# Mutating a minibinder against a bacterial BtpA/SgcQ family protein

An arginine projects from a helix of the target, a bacterial BtpA/SgcQ family protein, offering both a charge to pair with and a long side chain to lie against. A 65-residue minibinder was modelled at this site. All structures and binding effects described here were computed, and none was measured.

Target sequence: MFPRLTGMVHLGALPGAPGFRDDFDSVVEAAVKDAGMLESAGFDGLMIENYGDVPFFADRVPAITVAAMTAAVQAISDAVDIPFGVNVLRNDGESALAVAAVTGAAFIRVNVLSGAMQTDQGLITGRAADLARQRRALGLEVGIFADVFVKHAVPPPGLTIAQAAIDTWERGLADALIVSGAGTGEEPDVGDLHRVRVAVPDAHLLIGSGARVENVAGLLEVANGVIAGTALKRDHVTTAPVDVEQARLFIEAAS

Starting binder: MTKEEELKAAYRKAVEEDDAEALWKVVKEVKANGLVDSMKAFFEEEAKKSKDPYSLEHLNLRFFR

The two are predicted to dock like this:
Amino acid sequence: MFPRLTGMVHLGALPGAPGFRDDFDSVVEAAVKDAGMLESAGFDGLMIENYGDVPFFADRVPAITVAAMTAAVQAISDAVDIPFGVNVLRNDGESALAVAAVTGAAFIRVNVLSGAMQTDQGLITGRAADLARQRRALGLEVGIFADVFVKHAVPPPGLTIAQAAIDTWERGLADALIVSGAGTGEEPDVGDLHRVRVAVPDAHLLIGSGARVENVAGLLEVANGVIAGTALKRDHVTTAPVDVEQARLFIEAAS
Amino acid sequence: MTKEEELKAAYRKAVEEDDAEALWKVVKEVKANGLVDSMKAFFEEEAKKSKDPYSLEHLNLRFFR
């Protein structure tokens, strides 16, 4: 069963990233602290991602990033008992599956599973066929959670969100669909969210951005769950540490 | 007006306005009132009015499969 309430663990810049500050131990320690606070607040799961590695590679990160993600994710796994997932930004699902295979992650997030999106990394195309075969070849029970019209991106002209959702769910074989707003911390357009729900009524649907104390109950009337990040941080700043009081208020509002 | 007649009118308005949120609310009420079976033929006939497989009336049929 996939988590209903998932908290984001945003990793600081990893070795090899432009923003790395030569202290990987501190990056891991901060991540473990955030994960522990999210668990103690009552989150059902975690999503761990290399958010600090701007600017991102489109579809393949260097080996040092995979090694660093694996170490950080394993440290989190050792510290919490709730299920967790891995997102290797921007769209490196193959590396995310590899990390999951050795750390026990229950799911991965991919920004583009099917079709294509125009992004600040250029054109990103889905690799559903490769990911499905890799998962089977490794014997994994890892869920693939796919964004539909991922934030910070523009779809091809003429592609509707309903068509993208149906393709990703039925042809890309996603295990869950994620609907977000246009950018970090922004909630989805209400019309888009409902159109996706209508288009894929049986899909496990997640809110991928902009869930807040004020709106989470309403979002959960349509979606099966939420992935919360910015709302749980000190002063609602995405790069700040998790604020356990904000996280508890979020859990209370979602109940 | 009967509940079924009210829901048909709300459905037609939602489709005419391309309002997915309103359509979702209609579907929830159809299910809550036990009207899925009685309204299925209505939904199927409404979908025939559009050739667009991604129109709200075509997407709506996916709820009742």

At the start, binder D18 formed a salt bridge and a backbone hydrogen bond with that arginine, R195. The binder's second helix lay along target V190 to V198, while its fourth helix and the preceding loop reached target A162, I166, E170 and A199. Residues numbered above 65 always belong to the target, and all mutations were in the binder. Each candidate was compared with the template, the best design up to that point.

## Y54→Q and L59→R

Together, Y54→Q and L59→R were predicted to impair binding severely. Y54 had rested against target Q163 and I166, and L59 against A162 and A199. The candidate could not be placed reliably, perhaps because polar side chains suited this largely nonpolar patch poorly.

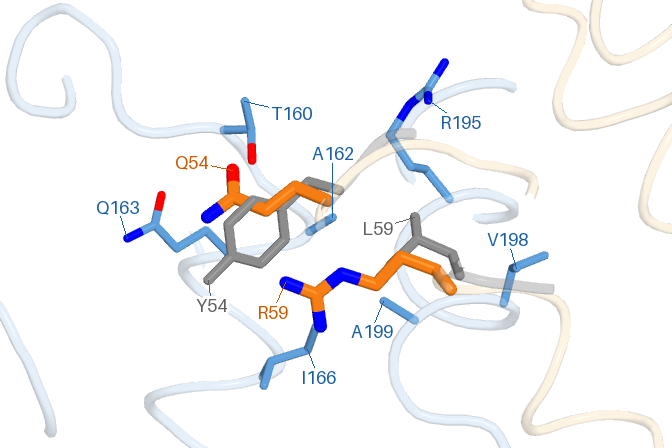
L59→R and Y54→Q overlaid on the earlier pose near target A162, I166 and A199, with old side chains gray, new ones orange and target residues blue. Here and below, any dashes link polar atoms that lie close in one sampled model; the description keeps to bonds found in a majority of the models.

## N33→L

With N33→L in helix 2, the candidate was expected to be a stronger binder, and it became the template. Neither side chain touched the target steadily, although binder W24 gained packing against target E221 and V222. Leucine favors helices more than asparagine does, so the benefit may have been indirect.

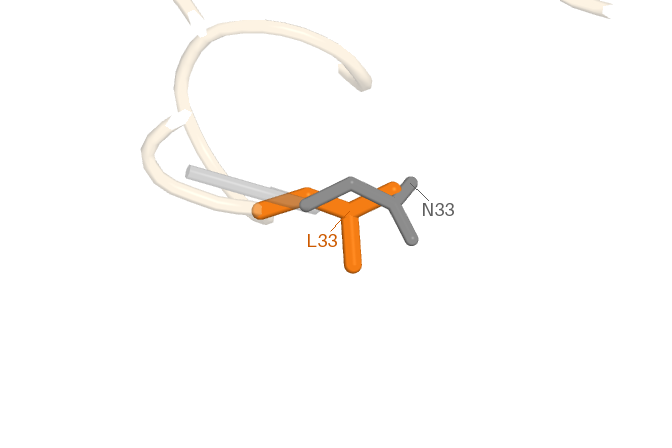
N33→L, with no target residue near enough to show.

## L59→S

L59→S made binding much less likely, by the model. From helix 4, leucine had spanned target A162 and A199, whereas serine met only V198. The two small alanines probably leave a hollow that takes a sizeable hydrophobic side chain to fill.

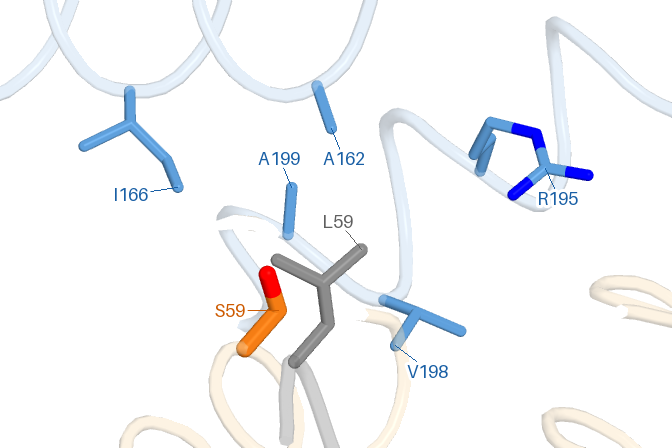
L59→S beside target A162, V198 and A199.

## L35→Y

Predicted binding was essentially unchanged by L35→Y, and the mutation was not kept. This helix 3 position made no lasting target contact with either residue, which may explain why the ring was tolerated.

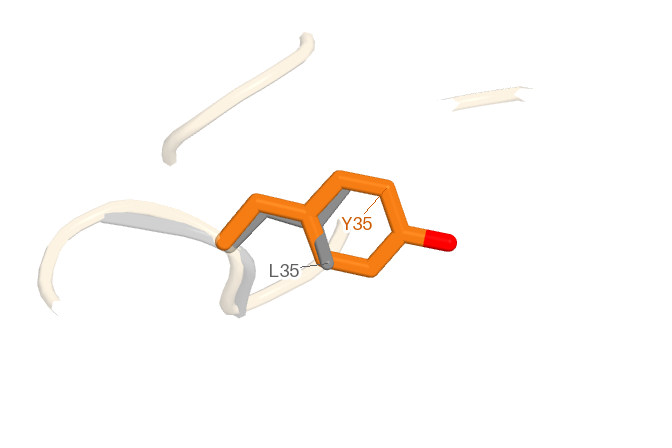
L35→Y, too far from the target for any of its residues to appear.

## L23→Y, W24→Y and R62→H

The candidate carrying L23→Y, W24→Y and R62→H was expected to be a far weaker binder. In the template, L23 and W24 had covered target V198, and R62 had paired with E170 and hydrogen-bonded to the A199 backbone. Histidine, shorter and mostly neutral, would struggle to replace that arginine, but no dependable pose emerged and no single mutation could be blamed.

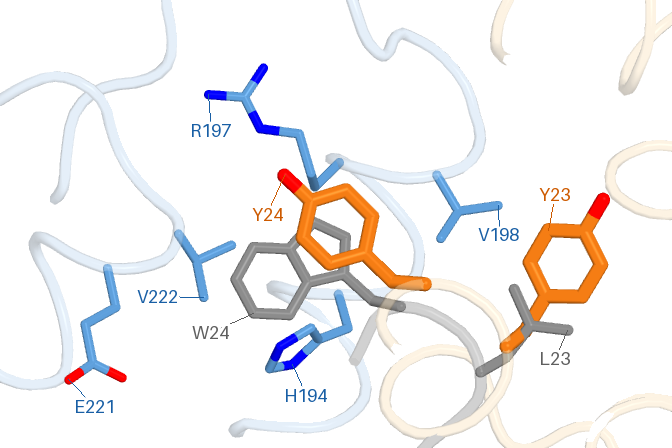
W24→Y and L23→Y near target H194, R197 and V198.

## D18→G, K28→R and L56→R

A large loss of binding was predicted for D18→G, K28→R and L56→R. D18 and L56 had both engaged target R195, while K28 had only grazed E221. The candidate's position was uncertain, but removing an acid and adding a positive charge near R195 plausibly turned attraction into repulsion.

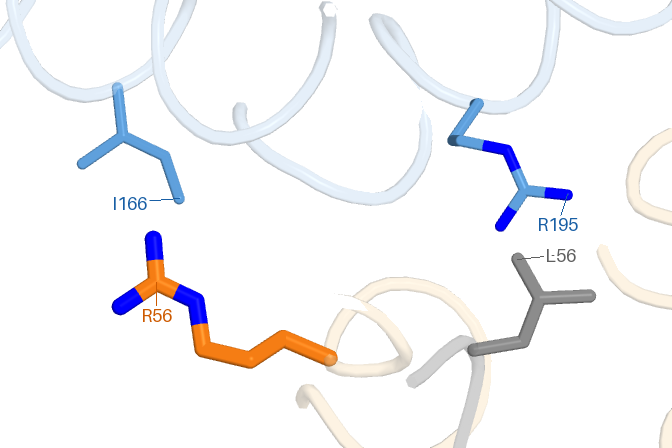
L56→R superimposed on the earlier pose, with target I166 and R195.

## A10→L and N60→A

A10→L with N60→A was predicted to improve binding, and both entered the template. Position 10 in helix 1 had no steady target contact, and position 60 merely brushed V198 before and after. Elsewhere, binder A20, Y54 and L59 gained packing with target G191, A162 and R195 respectively, while L23 lost it with V198 and R62 with A199. This suggested a subtle reseating that neither mutation's own contacts explained.

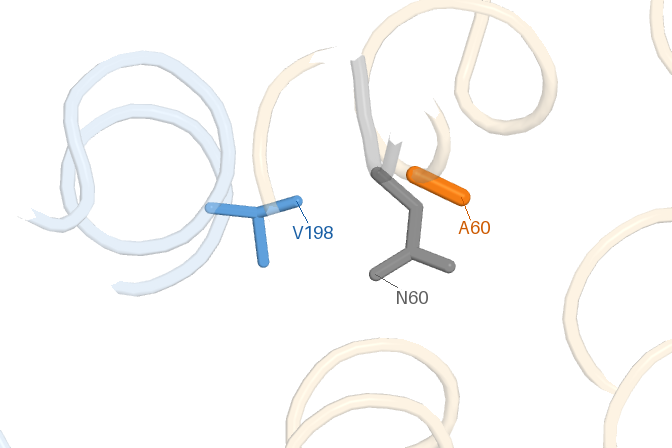
N60→A next to target V198.

## A20→Y and E21→H

By the model, A20→Y and E21→H left the candidate far less likely to bind. A20 had nestled against target G191, H194 and R195, with E21 against V190 and H194. No trustworthy pose was found. A surface glycine lets helices approach closely, so tyrosine may simply have lacked room.

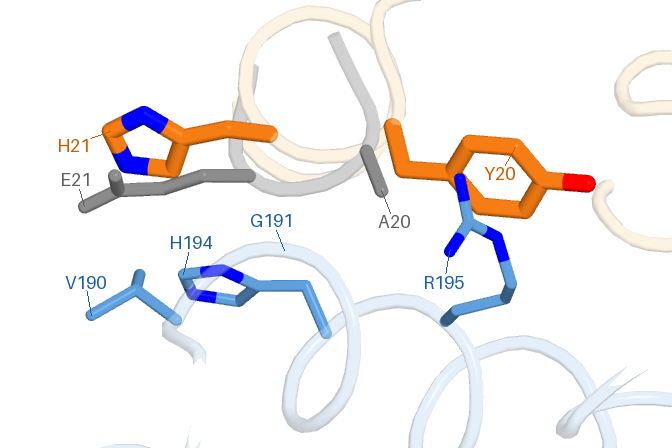
A20→Y and E21→H with target V190, G191, H194 and R195.

## Y54→A and F63→V

Combining Y54→A and F63→V was predicted to impair binding greatly. Alanine gave up the tyrosine's contacts with target A162, Q163 and I166 and just skimmed T160, while valine kept V198 but lost P201. A new salt bridge from binder R65 to target E170 apparently could not make up for the missing rings.

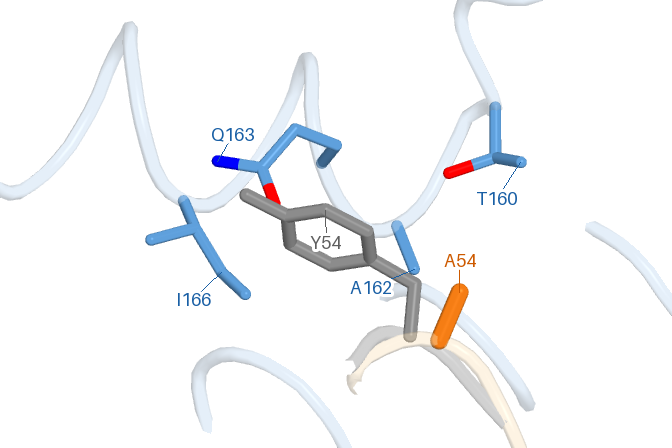
Y54→A near target T160, A162, Q163 and I166.

## E21→N

E21→N gave what was expected to be a much weaker binder. Asparagine retained packing with target V190 and H194 and even added hydrogen bonds to H194 and the G191 backbone. However, binder A20 lost its packing with H194, and L59 with V198. Hydrogen bonds must repay the cost of displacing water, and these may also have disturbed the surrounding fit.

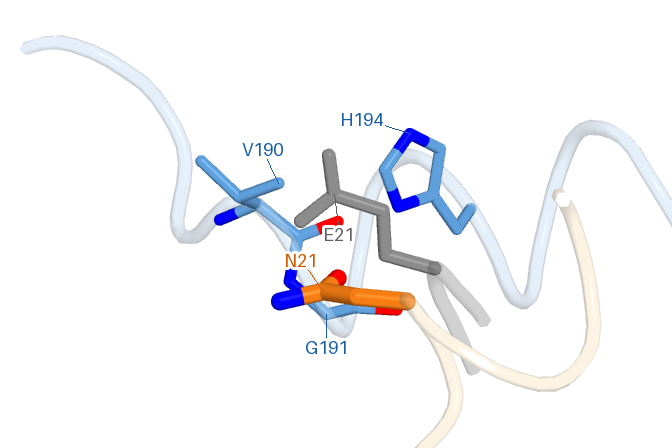
E21→N facing target V190, G191 and H194.

## Y54→D and A60→I

With Y54→D and A60→I, binding became far less likely in the model. Aspartate exchanged the patch around target I166 for packing and a hydrogen bond at T160. Isoleucine settled on V198, but binder L59 and F63 both lost that contact. Removing the ring and crowding helix 4 could each have contributed.

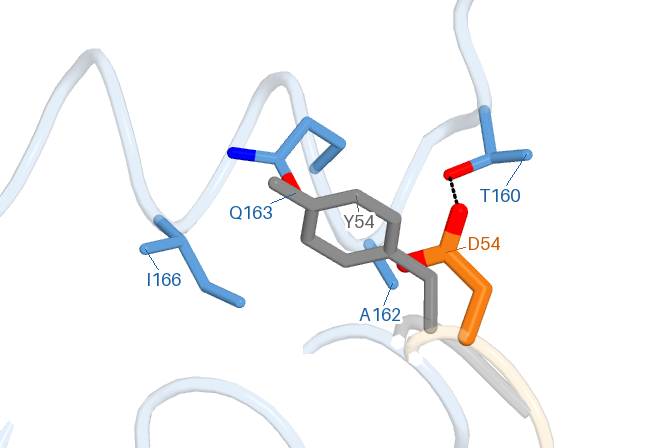
Y54→D with target T160, A162, Q163 and I166.

## W24→T

W24→T was predicted to impair binding. Threonine still met target H194 and V198, and hydrogen-bonded to the histidine, but fell short of R197 and V222. The reach of a broad ring seemed to matter more than the added polar bond.

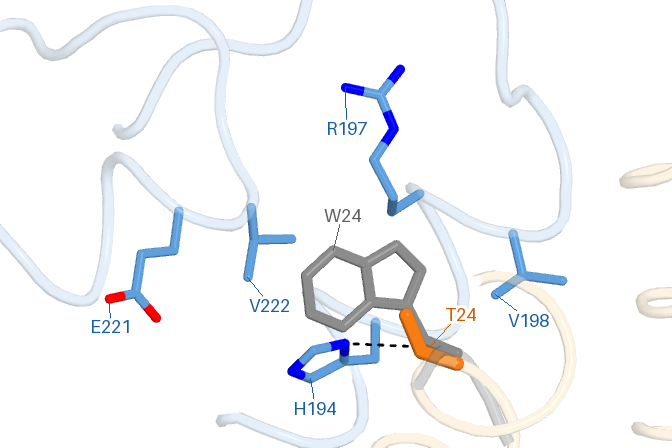
W24→T among target H194, R197, V198 and V222.

## W24→Y, V27→L and D37→E

The candidate with W24→Y, V27→L and D37→E was more likely to bind, by the model, and became the template. Tyrosine preserved the tryptophan's contacts with target H194, R197, V198 and V222. The longer leucine turned a glancing touch on V198 into packing, while position 37 stayed off the interface. Fuller coverage of V198 was a plausible cause, though no mutation was tested alone.

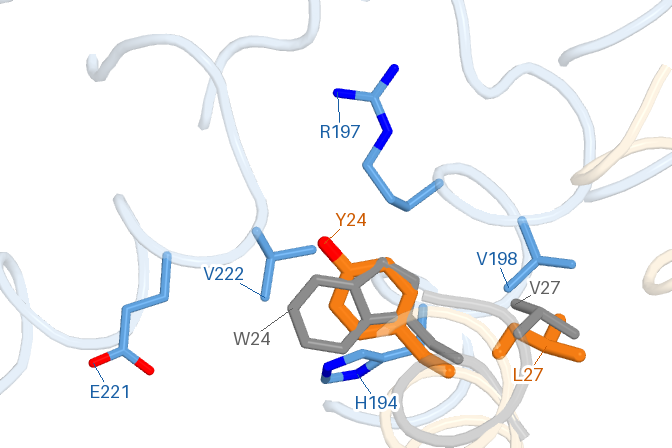
W24→Y and V27→L beside target H194, R197, V198 and V222.

## E21→I, L56→E and L59→N

E21→I, L56→E and L59→N were together expected to yield a far weaker binder. Isoleucine kept the contacts with target V190 and H194, but position 56 lost its faint touch on R195. Asparagine at 59 held A199 and let go of A162 and R195, in line with the earlier polar replacements of this leucine.

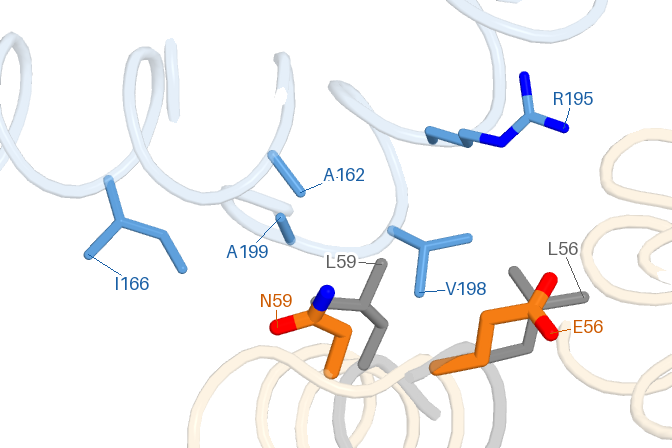
L59→N and L56→E near target A162, R195 and A199.

## D18→S, R62→V and R65→V

The model made binding much less likely after D18→S, R62→V and R65→V. Serine kept the backbone hydrogen bond to target R195 but not the salt bridge. Both arginines had paired with E170 in this template, which valines cannot do, and R62's hydrogen bond to the A199 backbone also vanished. The combined loss of charge pairing probably mattered.

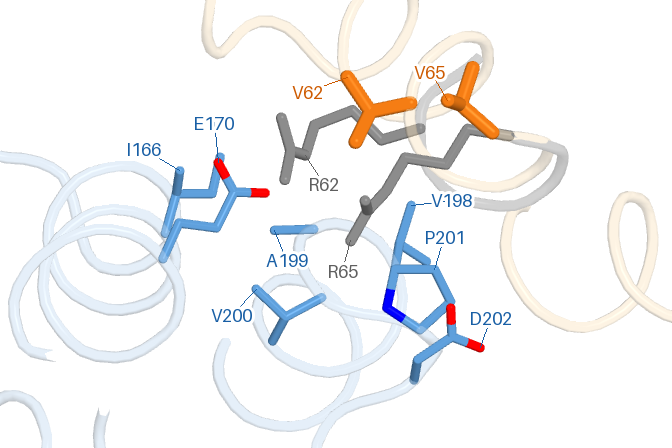
R62→V and R65→V with target I166, E170, A199 and P201.

## L56→F, F63→Y and R65→V

A weaker binder was expected from L56→F, F63→Y and R65→V. Phenylalanine leaned on target R195, and tyrosine kept V198 and P201. Yet the bridge from position 65 to E170 disappeared, as did D18's backbone hydrogen bond to R195 and Y24's contact with V222. The new ring at 56 may have nudged R195, but its effect was not isolated.

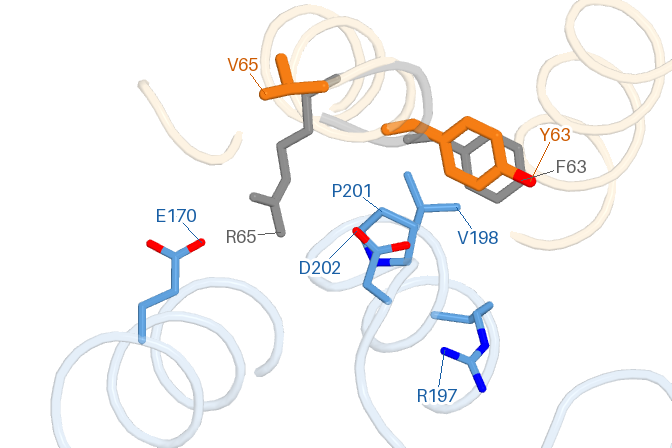
F63→Y and R65→V near target E170, V198 and P201.

## K3→T, Y11→V and S55→G

K3→T, Y11→V and S55→G were predicted to impair binding sharply. None of the original residues had touched the target steadily, and glycine only brushed A162 and I166, so the contacts did not explain the result. A less stable helix 1 or a looser loop beside Y54 was conceivable.

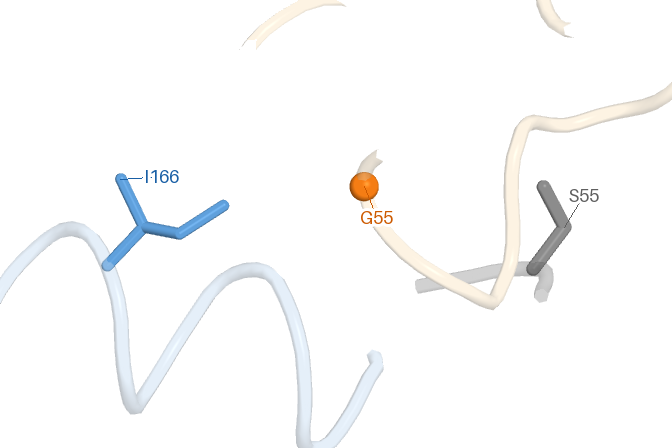
S55→G near target I166, with the old binder laid onto the new pose.

## The final design

The best design carried A10→L, W24→Y, V27→L, N33→L, D37→E and N60→A, and was expected to be a much stronger binder than the starting one.

Final binder: MTKEEELKALYRKAVEEDDAEALYKVLKEVKALGLVESMKAFFEEEAKKSKDPYSLEHLALRFFR

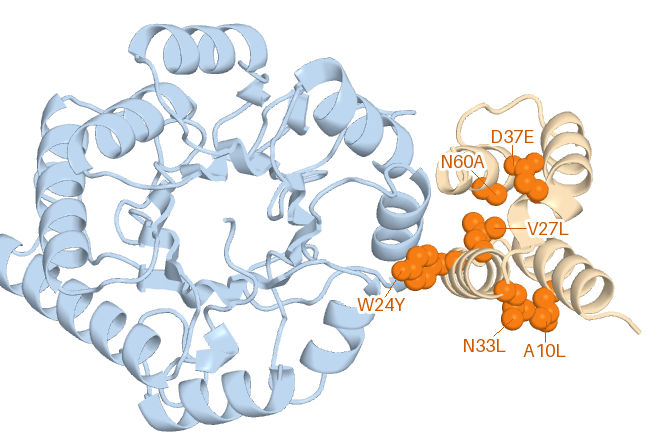
The final complex, with the target pale blue, the binder pale orange and the mutated side chains as orange spheres.

## What this target wants from a binder

The predictions favored hydrophobic packing bordered by charge pairs. On binder helix 2, that meant a small residue at 20 against target G191, glutamate at 21 against V190 and H194, an aromatic ring at 24 reaching R197 and V222, and leucine at 27 on V198. Further along, it meant tyrosine at 54 over I166, leucine at 59 between A162 and A199, and a ring at 63 on P201. Binder D18 complemented target R195, while R62 and R65 complemented E170. Of these positions, only 21, 24 and 59 were tested singly, so the other preferences were less certain.

The predictions disfavored polar residues at 59, asparagine at 21, loss of the rings at 24 and 54, bulk at 20 and removal of the salt bridges. Extra hydrogen bonds did not compensate for lost packing, and positions away from the interface could shift predicted binding in either direction.